Side-chain swaps in a minibinder against a PadR-like regulator

The surface covered by the binder combined helices, strands and loops, with exposed aromatic rings, glycines and prolines bordered by basic side chains. It belonged to a PadR-like transcriptional regulator from Actinomycetota. No binding was measured: every structure and effect described here came from prediction.

Target sequence: MTNEDRRPVWLRGVLDFCLLALLADGEAYGYELARRLEEHGLGTVPGGSLYPALLRREKLGHLRAEWRAGEGGPGRKYYAITPTGRAALEREAVAWRGFAAGVEATITGVAAR

Starting binder, 82 residues: MYEFFKEVRDIVRDVLRLMKRLGYEDSEQAKDLHEGYDYLEMVLELYKESGGDVDEELIREALRVSASQLRIIRRFLREKLR

Backbone model:
Amino acid sequence: MTNEDRRPVWLRGVLDFCLLALLADGEAYGYELARRLEEHGLGTVPGGSLYPALLRREKLGHLRAEWRAGEGGPGRKYYAITPTGRAALEREAVAWRGFAAGVEATITGVAAR
Amino acid sequence: MYEFFKEVRDIVRDVLRLMKRLGYEDSEQAKDLHEGYDYLEMVLELYKESGGDVDEELIREALRVSASQLRIIRRFLREKLR
């Protein structure tokens, strides 16, 4: 029995944008971010997608990262949004809302067959 | 390097499955191990995509993550199995 879920496919295209938005509310590490995405109904983060998205935003200067030690060594890599990241998030959120409205308009016209 | 990161990733996965069976899936250690698992998954995927041409800075970080993951596992086993 096949149960197709397209959310992982869609999420790949917007993952780094969503992560940036989550980090605007406070710093976090990757596991926490993945759990928050699932809580928003965006599905399971595709394997191997989380850290490339974070790395991409870090290299752009939108995020900064810091390893925070547990007892006896590095435990988690925490990410925080930068002022440049906040500016990018604001612009991208505006653009996204227009794009999302376009998608909704497109699929609203789909007739049942 | 690919084989090494693959072995660490597989060990972390097996430990996470054990932790879930034992009721520790929400522990801080499980959260740290999920972090390492996902990070190593990225490194392994980049190796496959690049034919082995992975950024040296990323390799250094992956080695640090691997060491950290093994320390987390050792600590967990000492605390929960002793």

The starting binder could not be placed reliably on the target. Each step swapped binder residues in the best design so far, the template, and was compared with it.

The first step, E35G/V65T in helices 2 and 3, reduced predicted binding. It removed an acid and made a valine polar, but neither version had a dependable pose from which to read a cause.

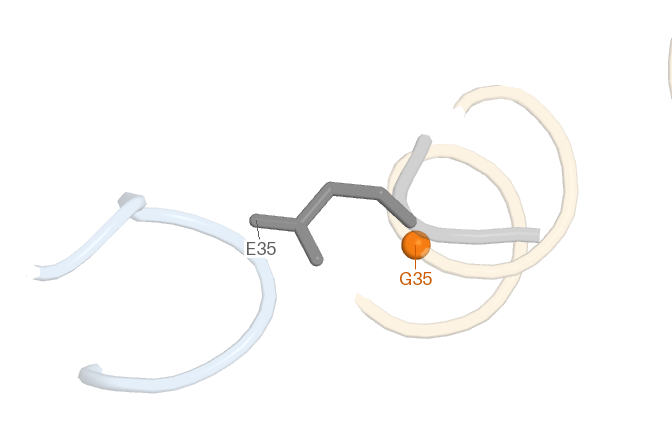
E35G, with the old binder laid onto the new pose and no target residue near enough to draw; close-ups show old side chains gray, new ones orange and target residues blue. Dashes in these pictures mark polar contacts in a single prediction; a bond that most other predictions lack is treated as absent in the text.

With E35D/E41V, both in helix 2, computed binding went up sharply. A defined interface appeared: D35 sat among target Y29, Y31 and Y51, hydrogen bonding to the Y31 backbone and to Y51, while V41 lay against target G48. A short acid plausibly suited the polar groups, and valine the exposed glycine. This became the template.

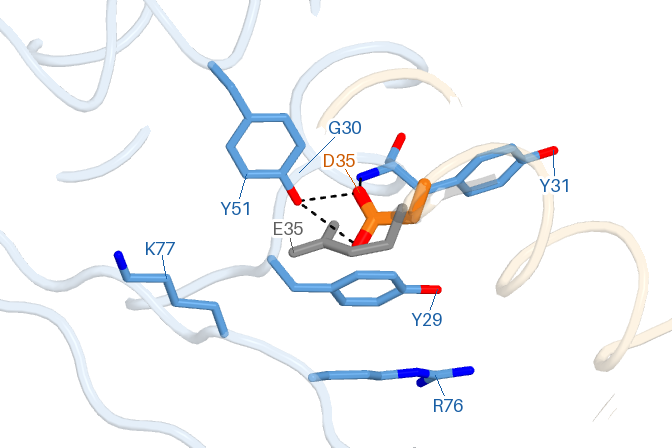
E35D with target Y29, Y31 and Y51.

D38A/S68A greatly reduced predicted binding. In helix 2, D38 had touched target Y51, and in helix 3, S68 had met target P74. With both trimmed to alanine the pose became uncertain, and neither swap could be blamed alone.

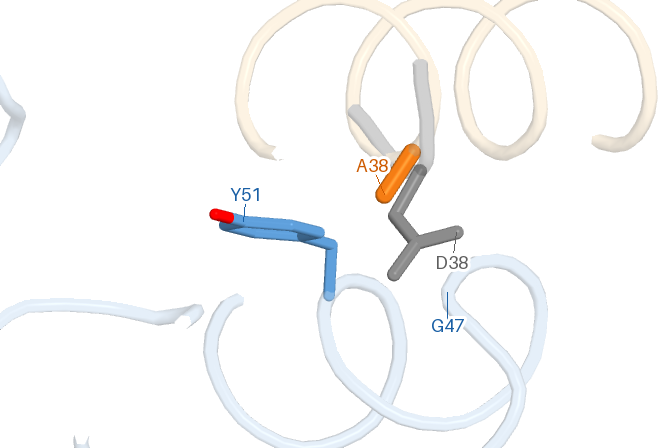
D38A with target G47 and Y51.

Predicted binding was much improved by V65R/S68L in helix 3. V65 had reached only target W67, whereas arginine also lay along target Y51 and hydrogen bonded to it. L68 kept serine's partner, target P74, probably offering the ring a better nonpolar match. Binder L58 and E61 gained contacts with target L55 and K77, respectively, and both swaps entered the template.

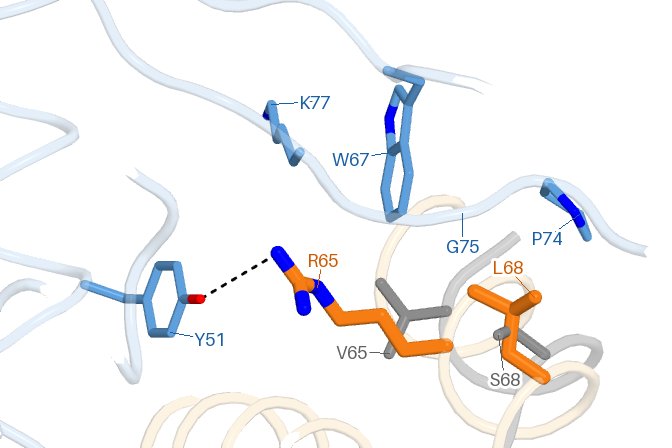
V65R/S68L with target Y51, W67 and P74.

After D35E/R71H, computed binding went down steeply. The longer acid kept its bond to target Y51, but left target Y31 and bonded to the neighboring G30 backbone instead. In helix 3, histidine lost R71's bond to the target G72 backbone, which binder R75 took up. Binder R65 also stopped bonding to target Y51, so the extra carbon at 35 may have disturbed a shared arrangement.

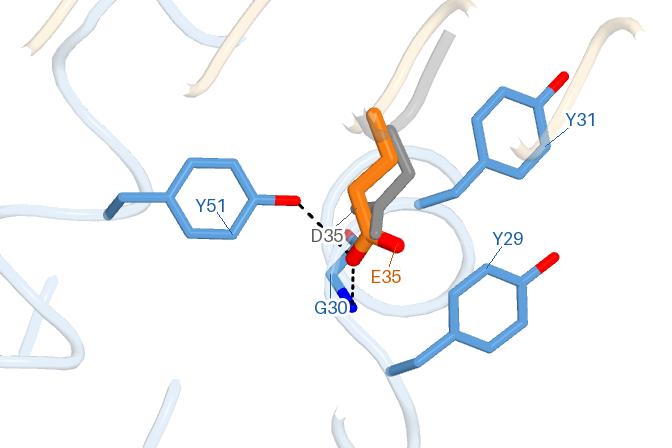
D35E with target Y29, G30, Y31 and Y51.

K31Y/M42E in helix 2 left predicted binding far lower. The binder adopted a different pose. Lysine had touched target Y31, while the new tyrosine spread to further residues, bonding to the backbone of target V45, P46 and G47. M42 had covered target Y51, P52 and L55, but glutamate turned to target W67 and K77, perhaps because charge suited that nonpolar patch poorly. More contacts did not mean a better design.

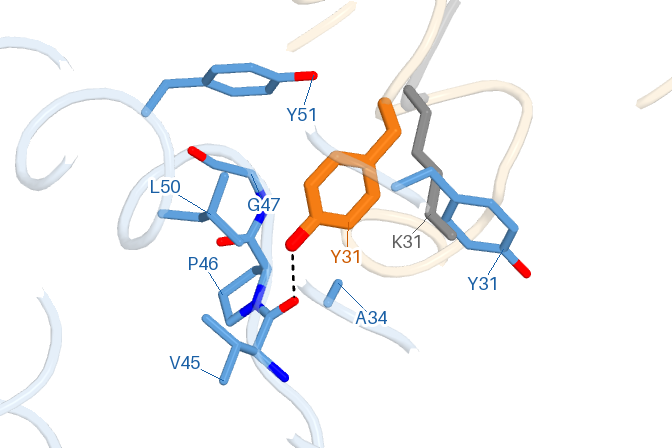
K31Y with target Y31, P46, G47 and Y51, the old binder laid onto the new pose.

M42F/L46M, also in helix 2, improved predicted binding. Phenylalanine kept methionine's contacts with target Y51 and P52, though not L55, and its flat ring plausibly fitted their rings better. Position 46 made no lasting contact either way, so its share was unclear. Both swaps were carried forward.

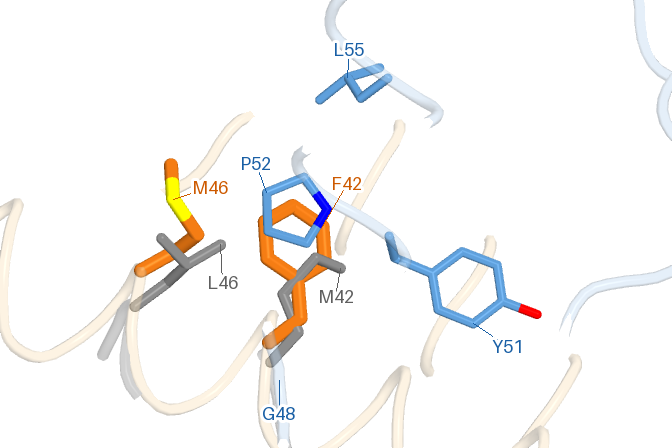
M42F/L46M with target Y51, P52 and L55.

Computed binding fell a long way with D38L/Y39K. Both helix 2 residues had rested against target Y51. Replacing the acid with a bulky hydrocarbon and the ring with a positive charge left no reliable pose.

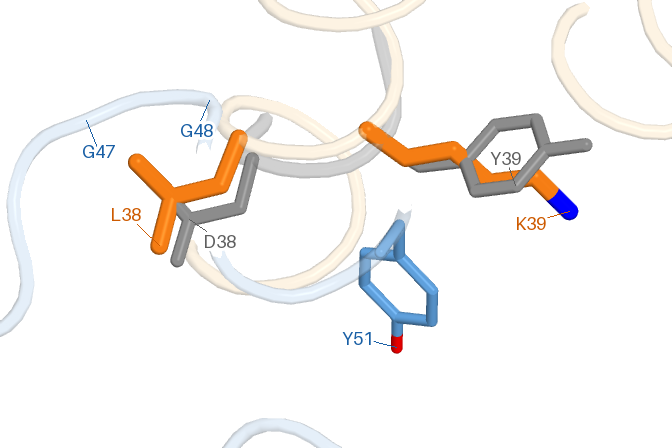
D38L/Y39K with target G47, G48 and Y51, the variant laid onto the earlier design's pose.

D38S/E61K strongly reduced predicted binding, and the placement again became uncertain. Besides altering a neighbor of target Y51, it reversed the charge of E61 in helix 3, which had touched target W67 and formed a salt bridge with K77. Lysine there might have been repelled.

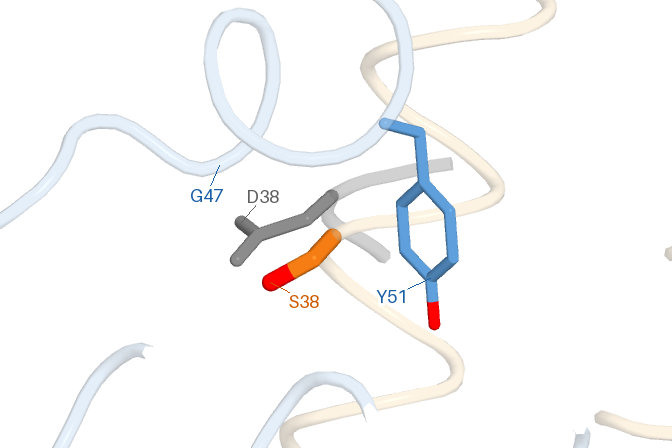
D38S with target G47 and Y51.

For D38G/Y39F, predicted binding was about unchanged, and the template stayed. Glycine only grazed target G47, G48 and Y51, while phenylalanine preserved the contact with Y51. Binder D35 gained hydrogen bonds as R65 lost one. The acid at 38 was thus dispensable here, which cautioned against blaming earlier drops on its removal.

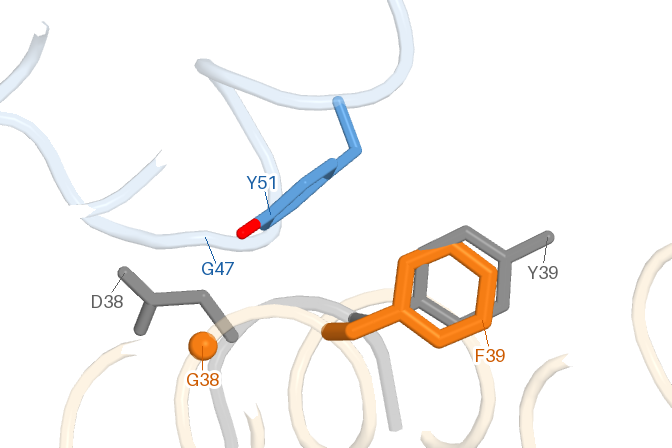
D38G/Y39F with target G47 and Y51.

D35Y/Y39L sent computed binding far down, leaving no trustworthy pose. Tyrosine probably could not fit where the compact D35 had bonded to target Y31 and Y51, although losing the ring at 39 beside Y51 may also have mattered.

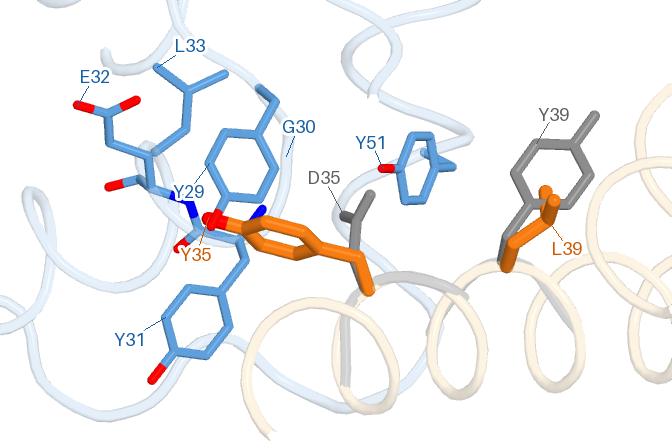
D35Y/Y39L with target Y29, Y31 and Y51, the variant laid onto the earlier design's pose.

Y39P/E45Q in helix 2 made little difference to predicted binding and was not kept. Proline, usually awkward in a helix, still met target Y51, and position 45 still just brushed target G47 and G48. Binder D35 and R65 lost their bonds to target Y51, perhaps offset by new bonds from binder D35 and D38 to the target backbone.

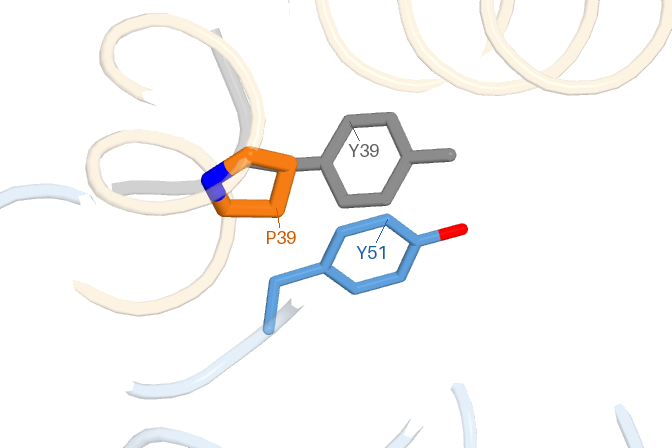
Y39P with target Y51.

Predicted binding was heavily reduced by K31Y/R65A. The pose shifted, with the new tyrosine keeping lysine's contact with target Y31 and adding a hydrogen bond to target R35. Alanine still touched target W67 but no longer reached Y51, suggesting that arginine's length had been useful.

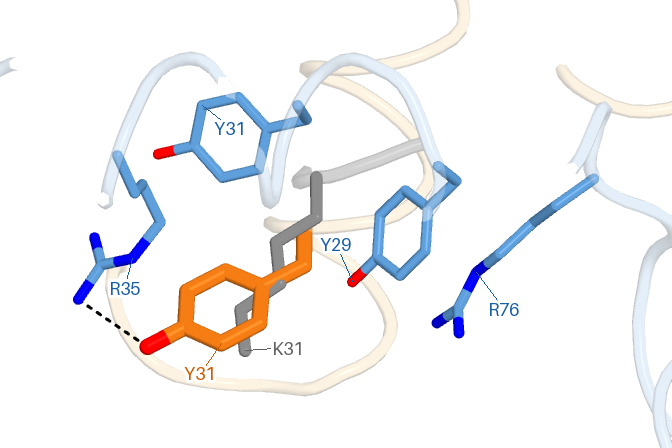
K31Y with target Y31 and R35.

With L58F/L68N in helix 3, computed binding went down. Phenylalanine made fuller contact with target L55 than leucine had, and asparagine stayed beside target P74. No partner was lost, but a polar amide may have matched proline less well.

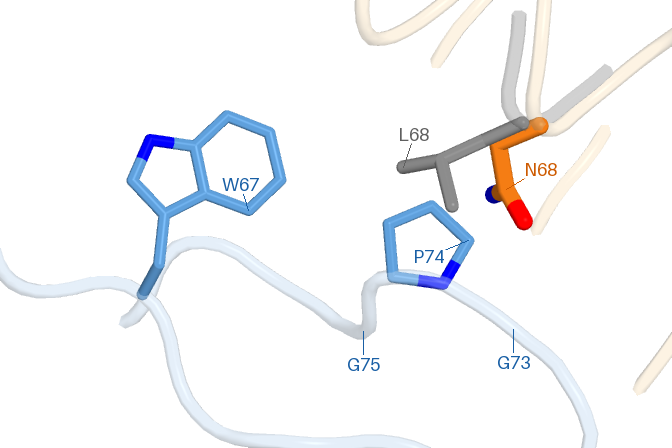
L68N with target W67 and P74.

E28Y/R64W cut predicted binding severely. In helix 2, E28 had formed a salt bridge with target R76, and in helix 3, R64 had leaned on target W67. With large neutral rings replacing both charges, the binder had no dependable placement.

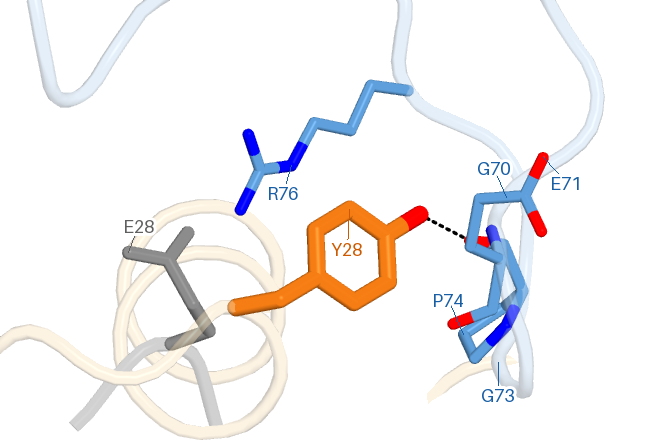
E28Y with target P74 and R76.

Computed binding also dropped steeply with E28I/F42L, and the pose was unresolved. Isoleucine could not pair with target R76, and leucine lacked the ring that had covered target Y51 and P52. Either change could have contributed.

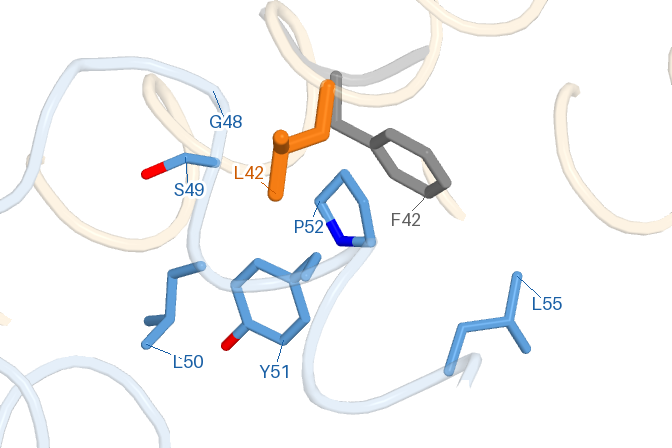
F42L with target Y51, P52 and L55, the variant laid onto the earlier design's pose.

L68I/R71H left predicted binding essentially level, so the template was retained. Isoleucine kept the contact with target P74 and added W67, while binder V41 lost target G48. Position 71 had no steady partner before or after. Either branched hydrocarbon apparently served at 68.

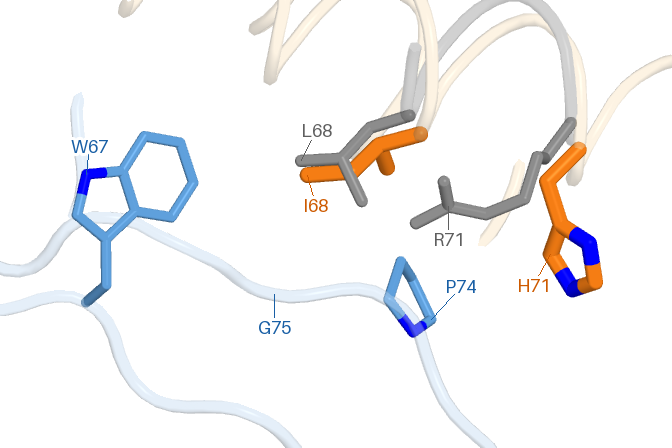
L68I/R71H with target W67 and P74.

E28N/E61A brought a large fall in computed binding, with no reliable pose. It removed the acids that had paired with target R76 and K77, consistent with a need for charge complementarity along that strand.

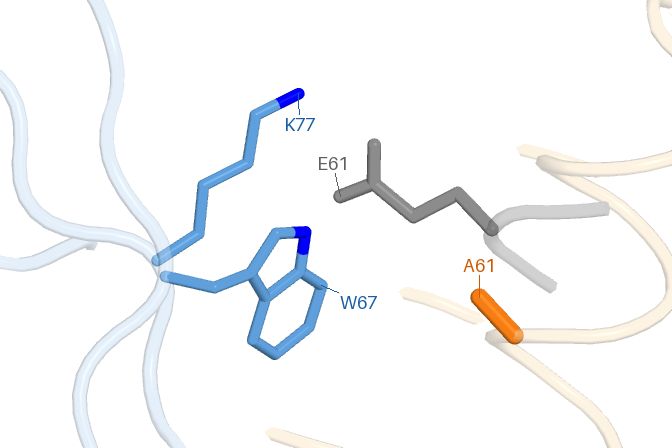
E61A with target W67 and K77.

Predicted binding was far lower with K31R/E61D, and the placement was uncertain. Both charges were preserved, so shape may have mattered: aspartate might have fallen short of target K77, or arginine might have fitted poorly where lysine had met target Y31.

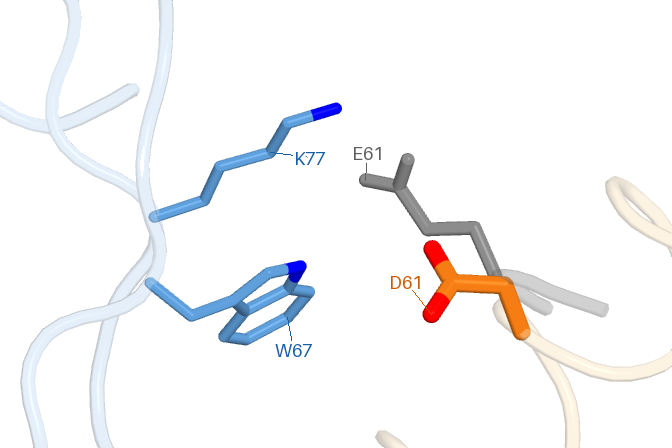
E61D with target W67 and K77, the variant laid onto the earlier design's pose.

The best design overall carried E35D/E41V/M42F/L46M/V65R/S68L. Its predicted binding was greatly improved over the start, with a confidently modelled interface.

Final binder: MYEFFKEVRDIVRDVLRLMKRLGYEDSEQAKDLHDGYDYLVFVLEMYKESGGDVDEELIREALRRSALQLRIIRRFLREKLR

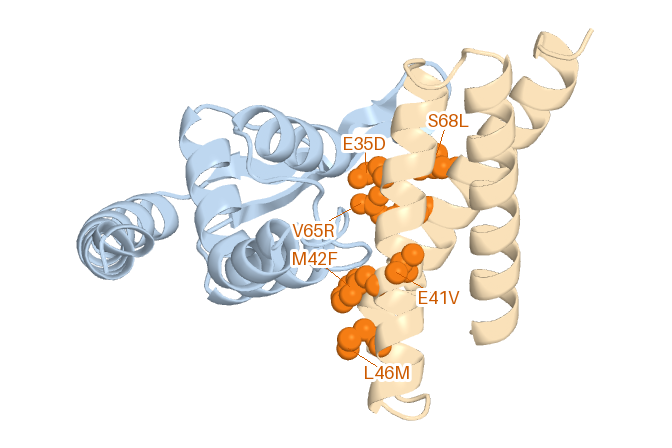
The final complex, with the target pale blue, the binder pale orange and side chains that differ from the start as orange spheres.

The predictions favored a binder whose helices 2 and 3 surrounded target Y51. Helix 2 supplied a short acid at 35 for the target Y31 backbone and Y51, a small nonpolar residue at 41 over target G48, and an aromatic ring at 42 against target Y51 and P52. Helix 3 supplied arginine at 65 spanning target Y51 and W67, and leucine or isoleucine at 68 against target P74. Around these, binder E28 and D32 paired with target R76, binder E61 paired with target K77, binder K31 and H34 met target Y31, and binder R64 met target W67. Positions 38 and 39 tolerated some replacements but not others.

Because swaps came in pairs, these preferences remained inferences. The predictions argued against enlarging or deleting the side chain at binder position 35, placing tyrosine at 31 or charge at 42, shortening R65, making 68 polar, or replacing the glutamates at 28 and 61.